Client: The target is a DNA-binding helix-turn-helix protein from an unclassified Clostridium, possibly just one domain of it.

Target sequence: MEKDIYYLVGQNIKKQRKLKGLTQLQLANKTFFSYEFIRKIESKSACRNTFSLDTLSKIALALGVDIRLLFDPLDDDKMA

Starting antibody Fv: VH: EVQLVESGGGLIQPGGSLRLSCAASGLTSSNDPSSWVRQAPGKGLEWVSVLNVFGLGKYAGSVKGRFTISRDNSKNTLYLQMNSLRAEDTAVYYCARDTHGGILEVWGQGTTVTVSS VL: DIQMTQSPSSLSASVGDRVTITCRASQSIIDYLNWYQQKPGKAPKLLIYAASNLQSGVPSRFSGSGSGTDFTLTISSLQPEDFATYYCQQQYIKRGATFGPGTKVDIK

Computed backbone of the complex, before any changes:
Amino acid sequence: MEKDIYYLVGQNIKKQRKLKGLTQLQLANKTFFSYEFIRKIESKSACRNTFSLDTLSKIALALGVDIRLLFDPLDDDKMA
Amino acid sequence: EVQLVESGGGLIQPGGSLRLSCAASGLTSSNDPSSWVRQAPGKGLEWVSVLNVFGLGKYAGSVKGRFTISRDNSKNTLYLQMNSLRAEDTAVYYCARDTHGGILEVWGQGTTVTVSS
Amino acid sequence: DIQMTQSPSSLSASVGDRVTITCRASQSIIDYLNWYQQKPGKAPKLLIYAASNLQSGVPSRFSGSGSGTDFTLTISSLQPEDFATYYCQQQYIKRGATFGPGTKVDIK
Repeated sequence: MEKDIYYLVGQNIKKQRKLKGLTQLQLANKTFFSYEFIRKIESKSACRNTFSLDTLSKIALALGVDIRLLFDPLDDDKMA
Repeated sequence: EVQLVESGGGLIQPGGSLRLSCAASGLTSSNDPSSWVRQAPGKGLEWVSVLNVFGLGKYAGSVKGRFTISRDNSKNTLYLQMNSLRAEDTAVYYCARDTHGGILEVWGQGTTVTVSS
Repeated sequence: DIQMTQSPSSLSASVGDRVTITCRASQSIIDYLNWYQQKPGKAPKLLIYAASNLQSGVPSRFSGSGSGTDFTLTISSLQPEDFATYYCQQQYIKRGATFGPGTKVDIK
């Protein structure tokens, strides 16, 4: 399993989106990013999408979270 | 308890311009997506435009190039600049707030635009 | 692009009747469908989101069901204040018509 900074950030985006009660489509609608892009950056599988700091900043703003939360160490495996 | 109030409607000749305003009050995030929806007399609801959390707009094909959506965060006010107006733009124009991306939870009472000679 | 249709376009019913309105999307929208009520001279009001979730403050006689392409709004016992026009709405901003054409519910 390849885990890099984009994997870390992507999983934190997923975590924070779920905490805000948003679906992937809803986040896509709020940002005008495509539904497929949101799905890909949150995916655990395959070679990952890369994305700019500008993109990350926009996602953090749309979620209403401090961008630093998107770099938090992942809680291992408490996901049901 | 978000409240939305539209204004700026009126009677205008074809080819004219109007700017609609939608003032928000109550507990609100000024960056939430906001939409304009219109309803021609005796007709159904038609989505017109949406402004996303970054201030970028999208438009229905029937108004693209003629209408511009924008926001002034210092005034908590959404705008719709309508240029090159046509008779088919005659409608009640509602603004609506969307905090969950695609669900129009709060609506204003509407402002009427009549485009007629 | 996704097209939205509603059936019937209008109906007449009596207080106490069970009323069913259908909405169809031309392609699957999963459960990304909302229902709105509009009374004459008033702005629309959100009733149901994500096909089946009742918005806060909406009476429990309203319910929504369906997924994919076929959706239903049901009023279990029609009340005088329920005479209105009902619209379905798909949540995809970029995919065609956002609202269905509406279903008018009139007093019999």

Consultant: Every structure and outcome here comes from computational prediction, with nothing measured in a lab.

Client: What does F to L at position H:54 do?

Consultant: Predicted binding is reduced. I number each chain sequentially, with H: for heavy, L: for light and no prefix for the target. H:F54, in CDR-H2, rests against target T31, K58 and L61. Leucine reaches the same residues, but probably covers them less fully than a broad aromatic ring. The starting design remains the current lead.

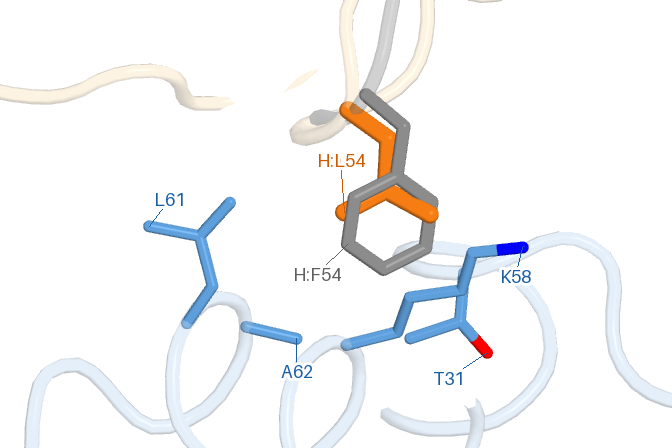
F to L at H:54 beside target T31, K58, L61 and A62, with the old side chain gray, the new one orange and the target blue. Each close-up shows one of several predicted models, with close polar atoms joined by dashes; the discussion ignores those that don't recur across predictions.

Client: And G to N at position H:57?

Consultant: This swap reduces predicted binding. The glycine only grazes target F32, and with asparagine the complex has no reliable placement. CDR-H2 may need glycine's backbone freedom here.

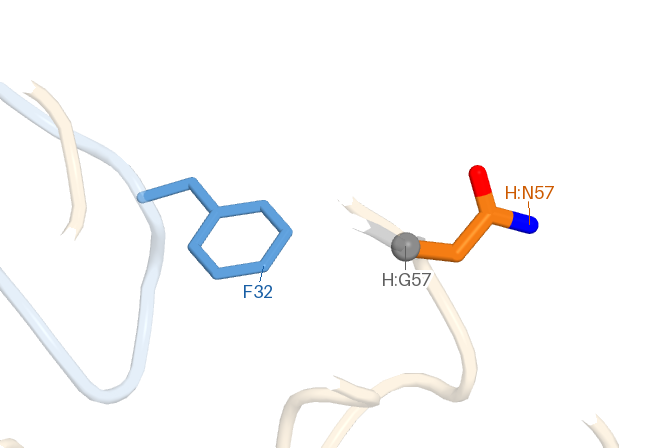
G to N at H:57, with target F32.

Client: What about G to N at position H:101, in CDR-H3?

Consultant: Predicted binding is greatly reduced. H:G101 hydrogen-bonds through its backbone to target N29, and the variant gives no trustworthy pose. With the main chain so close to the target, there is plausibly little room for asparagine.

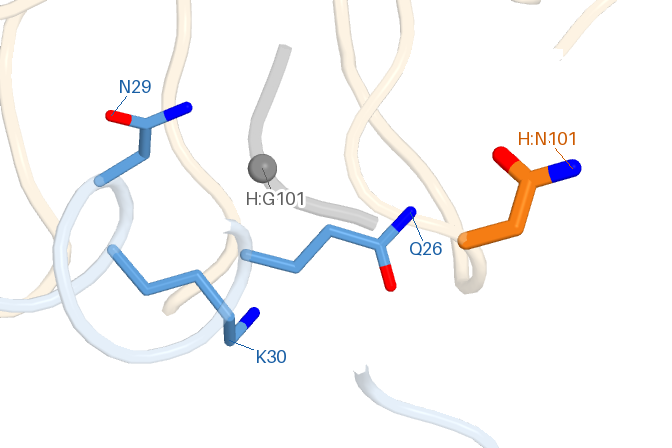
G to N at H:101, overlaid on the earlier design's pose with target Q26, N29 and K30.

Client: Suppose we pair N to Y at position H:31 with N to W at position H:52?

Consultant: The pair sharply reduces predicted binding. H:N31 has no consistent contact, whereas H:N52 hydrogen-bonds to the backbone of target T31 and lies against F32. The variant's pose is uncertain. Tryptophan could crowd that spot, though either swap may contribute.

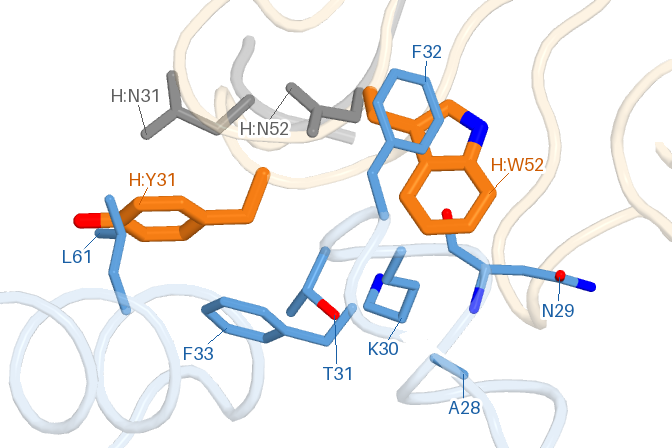
N to Y at H:31 and N to W at H:52, overlaid on the earlier pose with target A28 through F33 and L61.

Client: How does N to H at position H:52 fare alone?

Consultant: Predicted binding is again greatly reduced, with no dependable pose. Histidine can form hydrogen bonds, but its ring is larger than asparagine's amide and points them differently. The fit beside target T31 and F32 appears to be exacting.

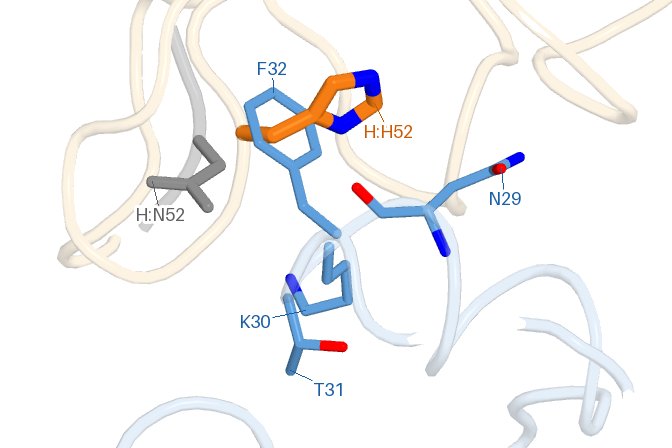
N to H at H:52, overlaid on the earlier pose with target N29, K30, T31 and F32.

Client: What comes of V to N at position H:50 with T to I at position H:99?

Consultant: Together they reduce predicted binding. H:50 still meets target F32, now with a polar amide that probably suits the ring less well. H:99 only brushes K30 either way. H:N52 gains contact with T31, but CDR-L3 loses contacts with L25 and N29, so the effect spreads beyond the swapped positions.

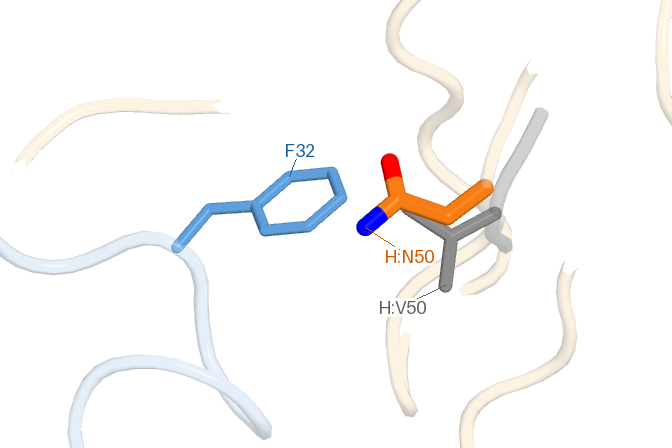
V to N at H:50, with target F32.

Client: And F to L at position H:54 combined with G to Y at position H:57?

Consultant: Predicted binding is reduced, and the pose is unreliable. Leucine alone already weakens the prediction, and tyrosine does not rescue it. Both variants that replace H:G57 lack a settled pose, which fits a need for glycine there.

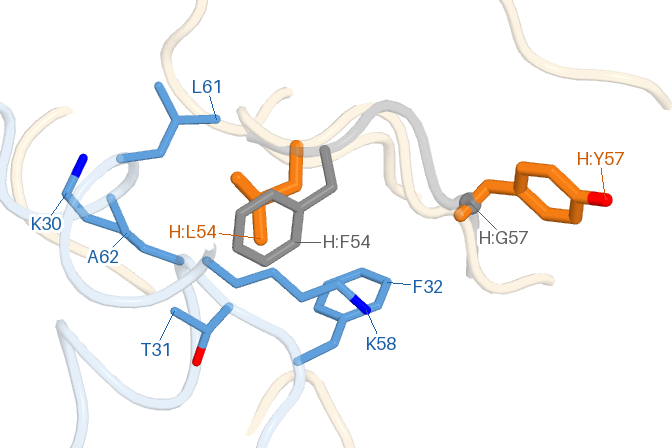
F to L at H:54 and G to Y at H:57, with target K30, T31, F32, K58, L61 and A62.

Client: How about D to N at position H:32 and F to V at position H:54?

Consultant: This variant shows reduced predicted binding. H:32 goes from skimming target K30 to hydrogen-bonding with it, and H:N31 picks up K30 and A62. However, valine at H:54 keeps only K58, losing T31 and L61. The lost packing may outweigh the gains, though the swaps are not separated.

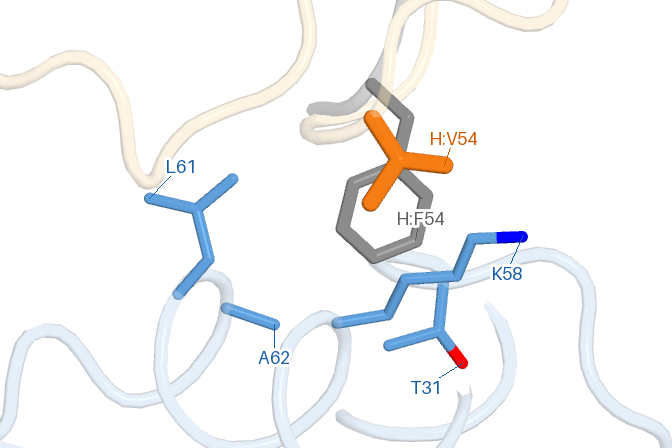
F to V at H:54, with target T31, K58, L61 and A62.

Client: What happens with G to A at position H:101 and Y to L at position L:92?

Consultant: Predicted binding is reduced. Alanine preserves the backbone hydrogen bond to target N29, but leucine hardly reaches L25, which the tyrosine rests on. L:Y32 gains Y35 while H:V53 loses A62. Thinner cover over L25 is a plausible cause, although alanine may also carry a cost.

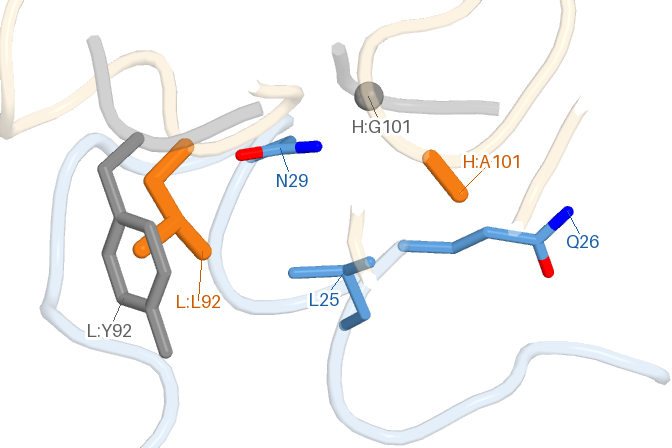
G to A at H:101 and Y to L at L:92, with the old binder overlaid on the new pose beside target L25, Q26 and N29.

Client: And V to I at position H:53?

Consultant: Predicted binding is essentially unchanged. Valine touches target K30 and A62 and shares a backbone-to-backbone hydrogen bond with K30. Isoleucine retains only A62, and the contacts don't explain why that costs so little. The current lead keeps valine.

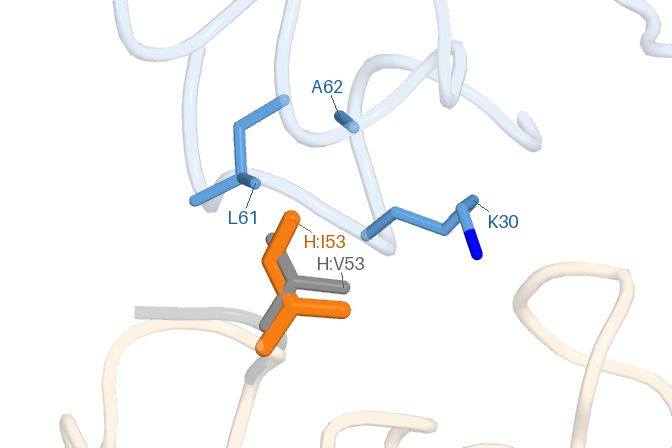
V to I at H:53, with target K30, L61 and A62.

Client: What does F to A at position H:54 give?

Consultant: Reduced predicted binding, with no clear pose. A methyl group cannot be expected to span target T31, K58 and L61 as the ring does. Every smaller replacement so far points to a patch that wants a large hydrophobic side chain.

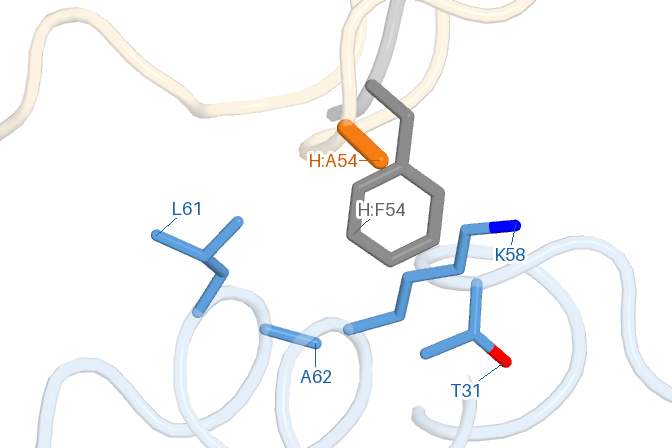
F to A at H:54, with target T31, K58, L61 and A62.

Client: What about G to E at position H:102?

Consultant: That greatly reduces predicted binding. The glycine sits just at the edge of target N29, and glutamate leaves the pose unresolved. A long, charged side chain may be hard to accommodate against this helix.

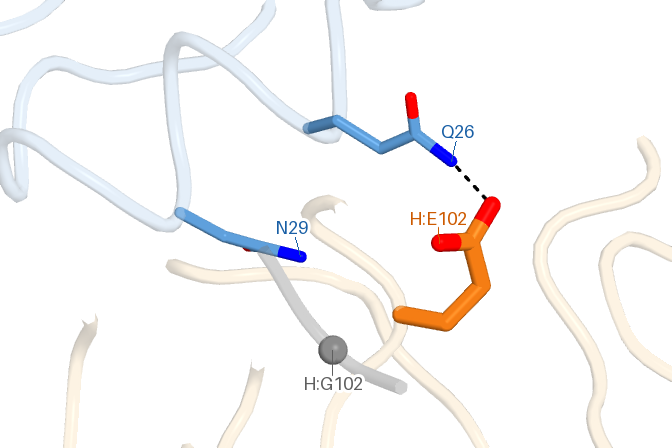
G to E at H:102, with target Q26 and N29.

Client: How do L to E at position H:56 and Q to M at position L:91 fare?

Consultant: Predicted binding is improved. H:E56 keeps leucine's contact with target F32 and adds a salt bridge to K58. L:M91 keeps the backbone hydrogen bond to N29 and brings a nonpolar side chain against L25. Either match could help, even though H:V53 loses its backbone bond to K30. This variant becomes the current lead.

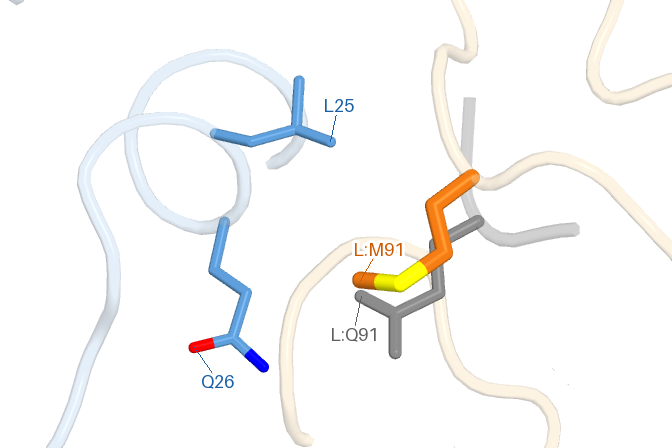
Q to M at L:91, with target L25 and Q26.

Client: And I to L at position L:93 with K to R at position L:94?

Consultant: They reduce predicted binding. Leucine holds on to target N29 but loses F32, while arginine touches S34 as lysine does. CDR-H2 recovers hydrogen bonds to K30 and T31, yet L:M91 leaves L25, L:Y92 leaves Y35, and L:R95 loses its salt bridge to E36. These conservative swaps seem to unsettle CDR-L3, and neither is kept.

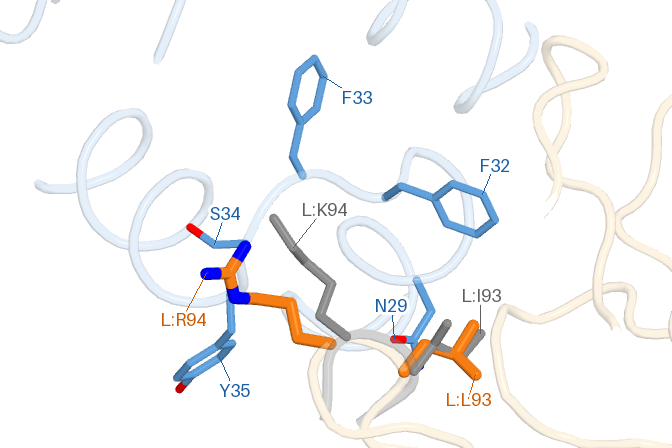
I to L at L:93 and K to R at L:94, with target N29, F32, F33, S34 and Y35.

Client: What does G to T at position H:102 do?

Consultant: It leaves predicted binding about unchanged. Threonine nestles against target L25 and Q26 and hydrogen-bonds to Q26, while H:N31 gains bonds to K30 and A62. H:H100 picks up L22 but loses its bond to Q26, and L:M91 loses L25. The position evidently tolerates a small neutral side chain, but gains and losses seem to cancel, so glycine stays.

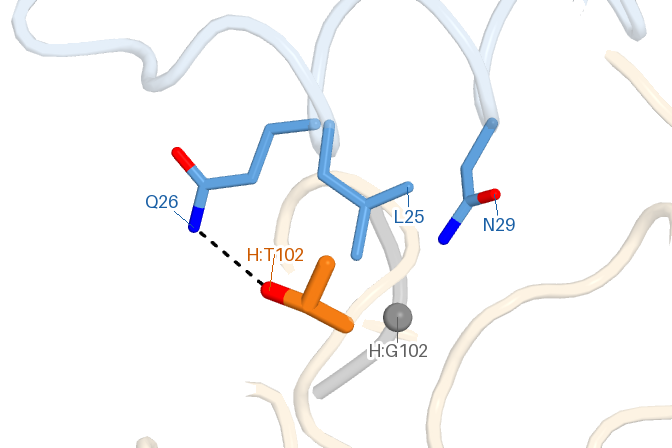
G to T at H:102, with target L25, Q26 and N29.

Client: What about P to L at position H:33 with K to L at position H:58?

Consultant: This pair improves predicted binding. Proline touches target K30, whereas leucine reaches N29 too. H:L58 meets F32 as lysine does, but without a charge beside the ring. H:N31 and H:T99 gain backbone hydrogen bonds to K30, and L:K94 shifts its packing from S34 to F32. Better nonpolar fit is a reasonable inference, without crediting either swap alone. Both join the current lead.

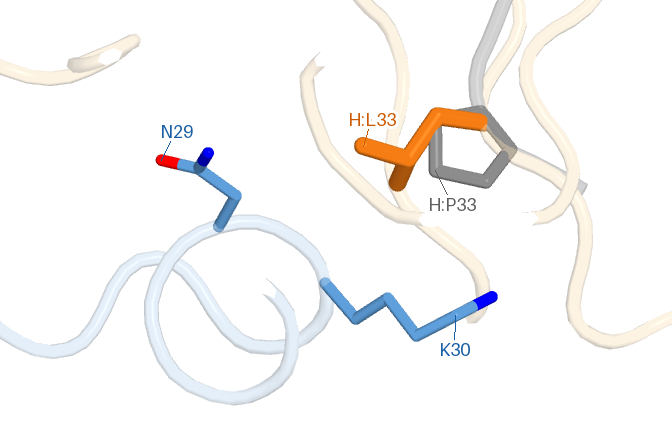
P to L at H:33, with target N29 and K30.

Client: And N to D at position H:52?

Consultant: Predicted binding is greatly reduced. Both residues touch target F32, but H:L33 loses N29, H:F54 loses T31 and H:E56 loses F32. Aspartate is nearly the same size, so the likely problem is a negative charge replacing a neutral hydrogen-bond donor in a snug site. Asparagine stays.

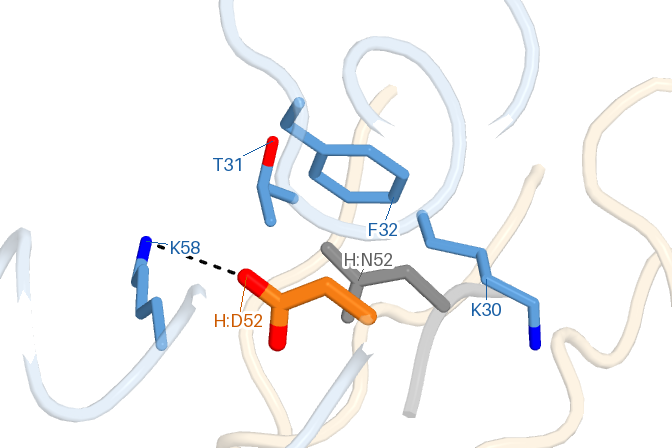
N to D at H:52, with target K30, T31, F32 and K58.

Client: What does V to M at position H:53 do?

Consultant: Predicted binding is improved. In the current lead, valine makes only glancing contact with target K30. Methionine lies against L61 and A62, and H:N31 gains a hydrogen bond to the A62 backbone. Its longer, flexible chain probably reaches hydrophobic surface that valine and isoleucine cannot. The swap is carried forward.

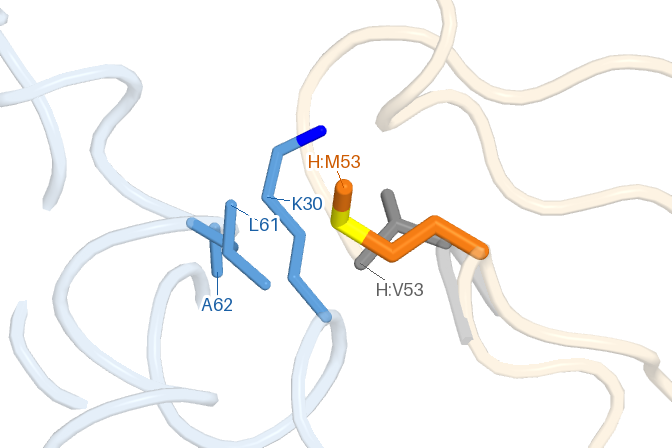
V to M at H:53, with target K30, L61 and A62.

Client: Which design comes out best overall?

Consultant: That last variant, with greatly improved predicted binding over the start and a confidently modelled interface. It carries H:L33, H:M53, H:E56, H:L58 and L:M91.

Final sequence: VH: EVQLVESGGGLIQPGGSLRLSCAASGLTSSNDLSSWVRQAPGKGLEWVSVLNMFGEGLYAGSVKGRFTISRDNSKNTLYLQMNSLRAEDTAVYYCARDTHGGILEVWGQGTTVTVSS VL: DIQMTQSPSSLSASVGDRVTITCRASQSIIDYLNWYQQKPGKAPKLLIYAASNLQSGVPSRFSGSGSGTDFTLTISSLQPEDFATYYCQQMYIKRGATFGPGTKVDIK

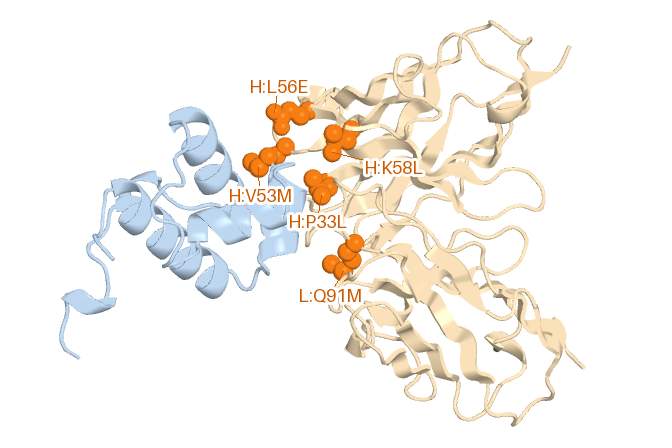
The whole final complex, with the target pale blue, the binder pale orange and side chains that differ from the start as orange spheres.

Client: So what does this target want from a binder?

Consultant: The predictions favor close, largely nonpolar packing around target F32, an aromatic loop residue surrounded by H:V50, H:N52, H:E56, H:L58, L:I93 and L:K94. Within that group, H:52 does best as a compact, neutral asparagine.

The helical patch at L61 and A62 favors large hydrophobic side chains, with a ring at H:54 and methionine's reach at H:53. Glutamate at H:56 complements nearby K58, as L:R95 does E36, while L:Y32 and L:Y92 cover L25.

Target N29 and K30 are held by backbone hydrogen bonds, from H:G101, L:M91 and L:I93 to N29 and from H:N31 and H:T99 to K30, with H:L33 lying against both.

The predictions argue against shrinking H:54, putting bulk or negative charge at H:52, replacing H:G57, or placing asparagine at H:101 or glutamate at H:102. They also favor leaving L:92 through L:94 intact, though that evidence comes only from paired swaps.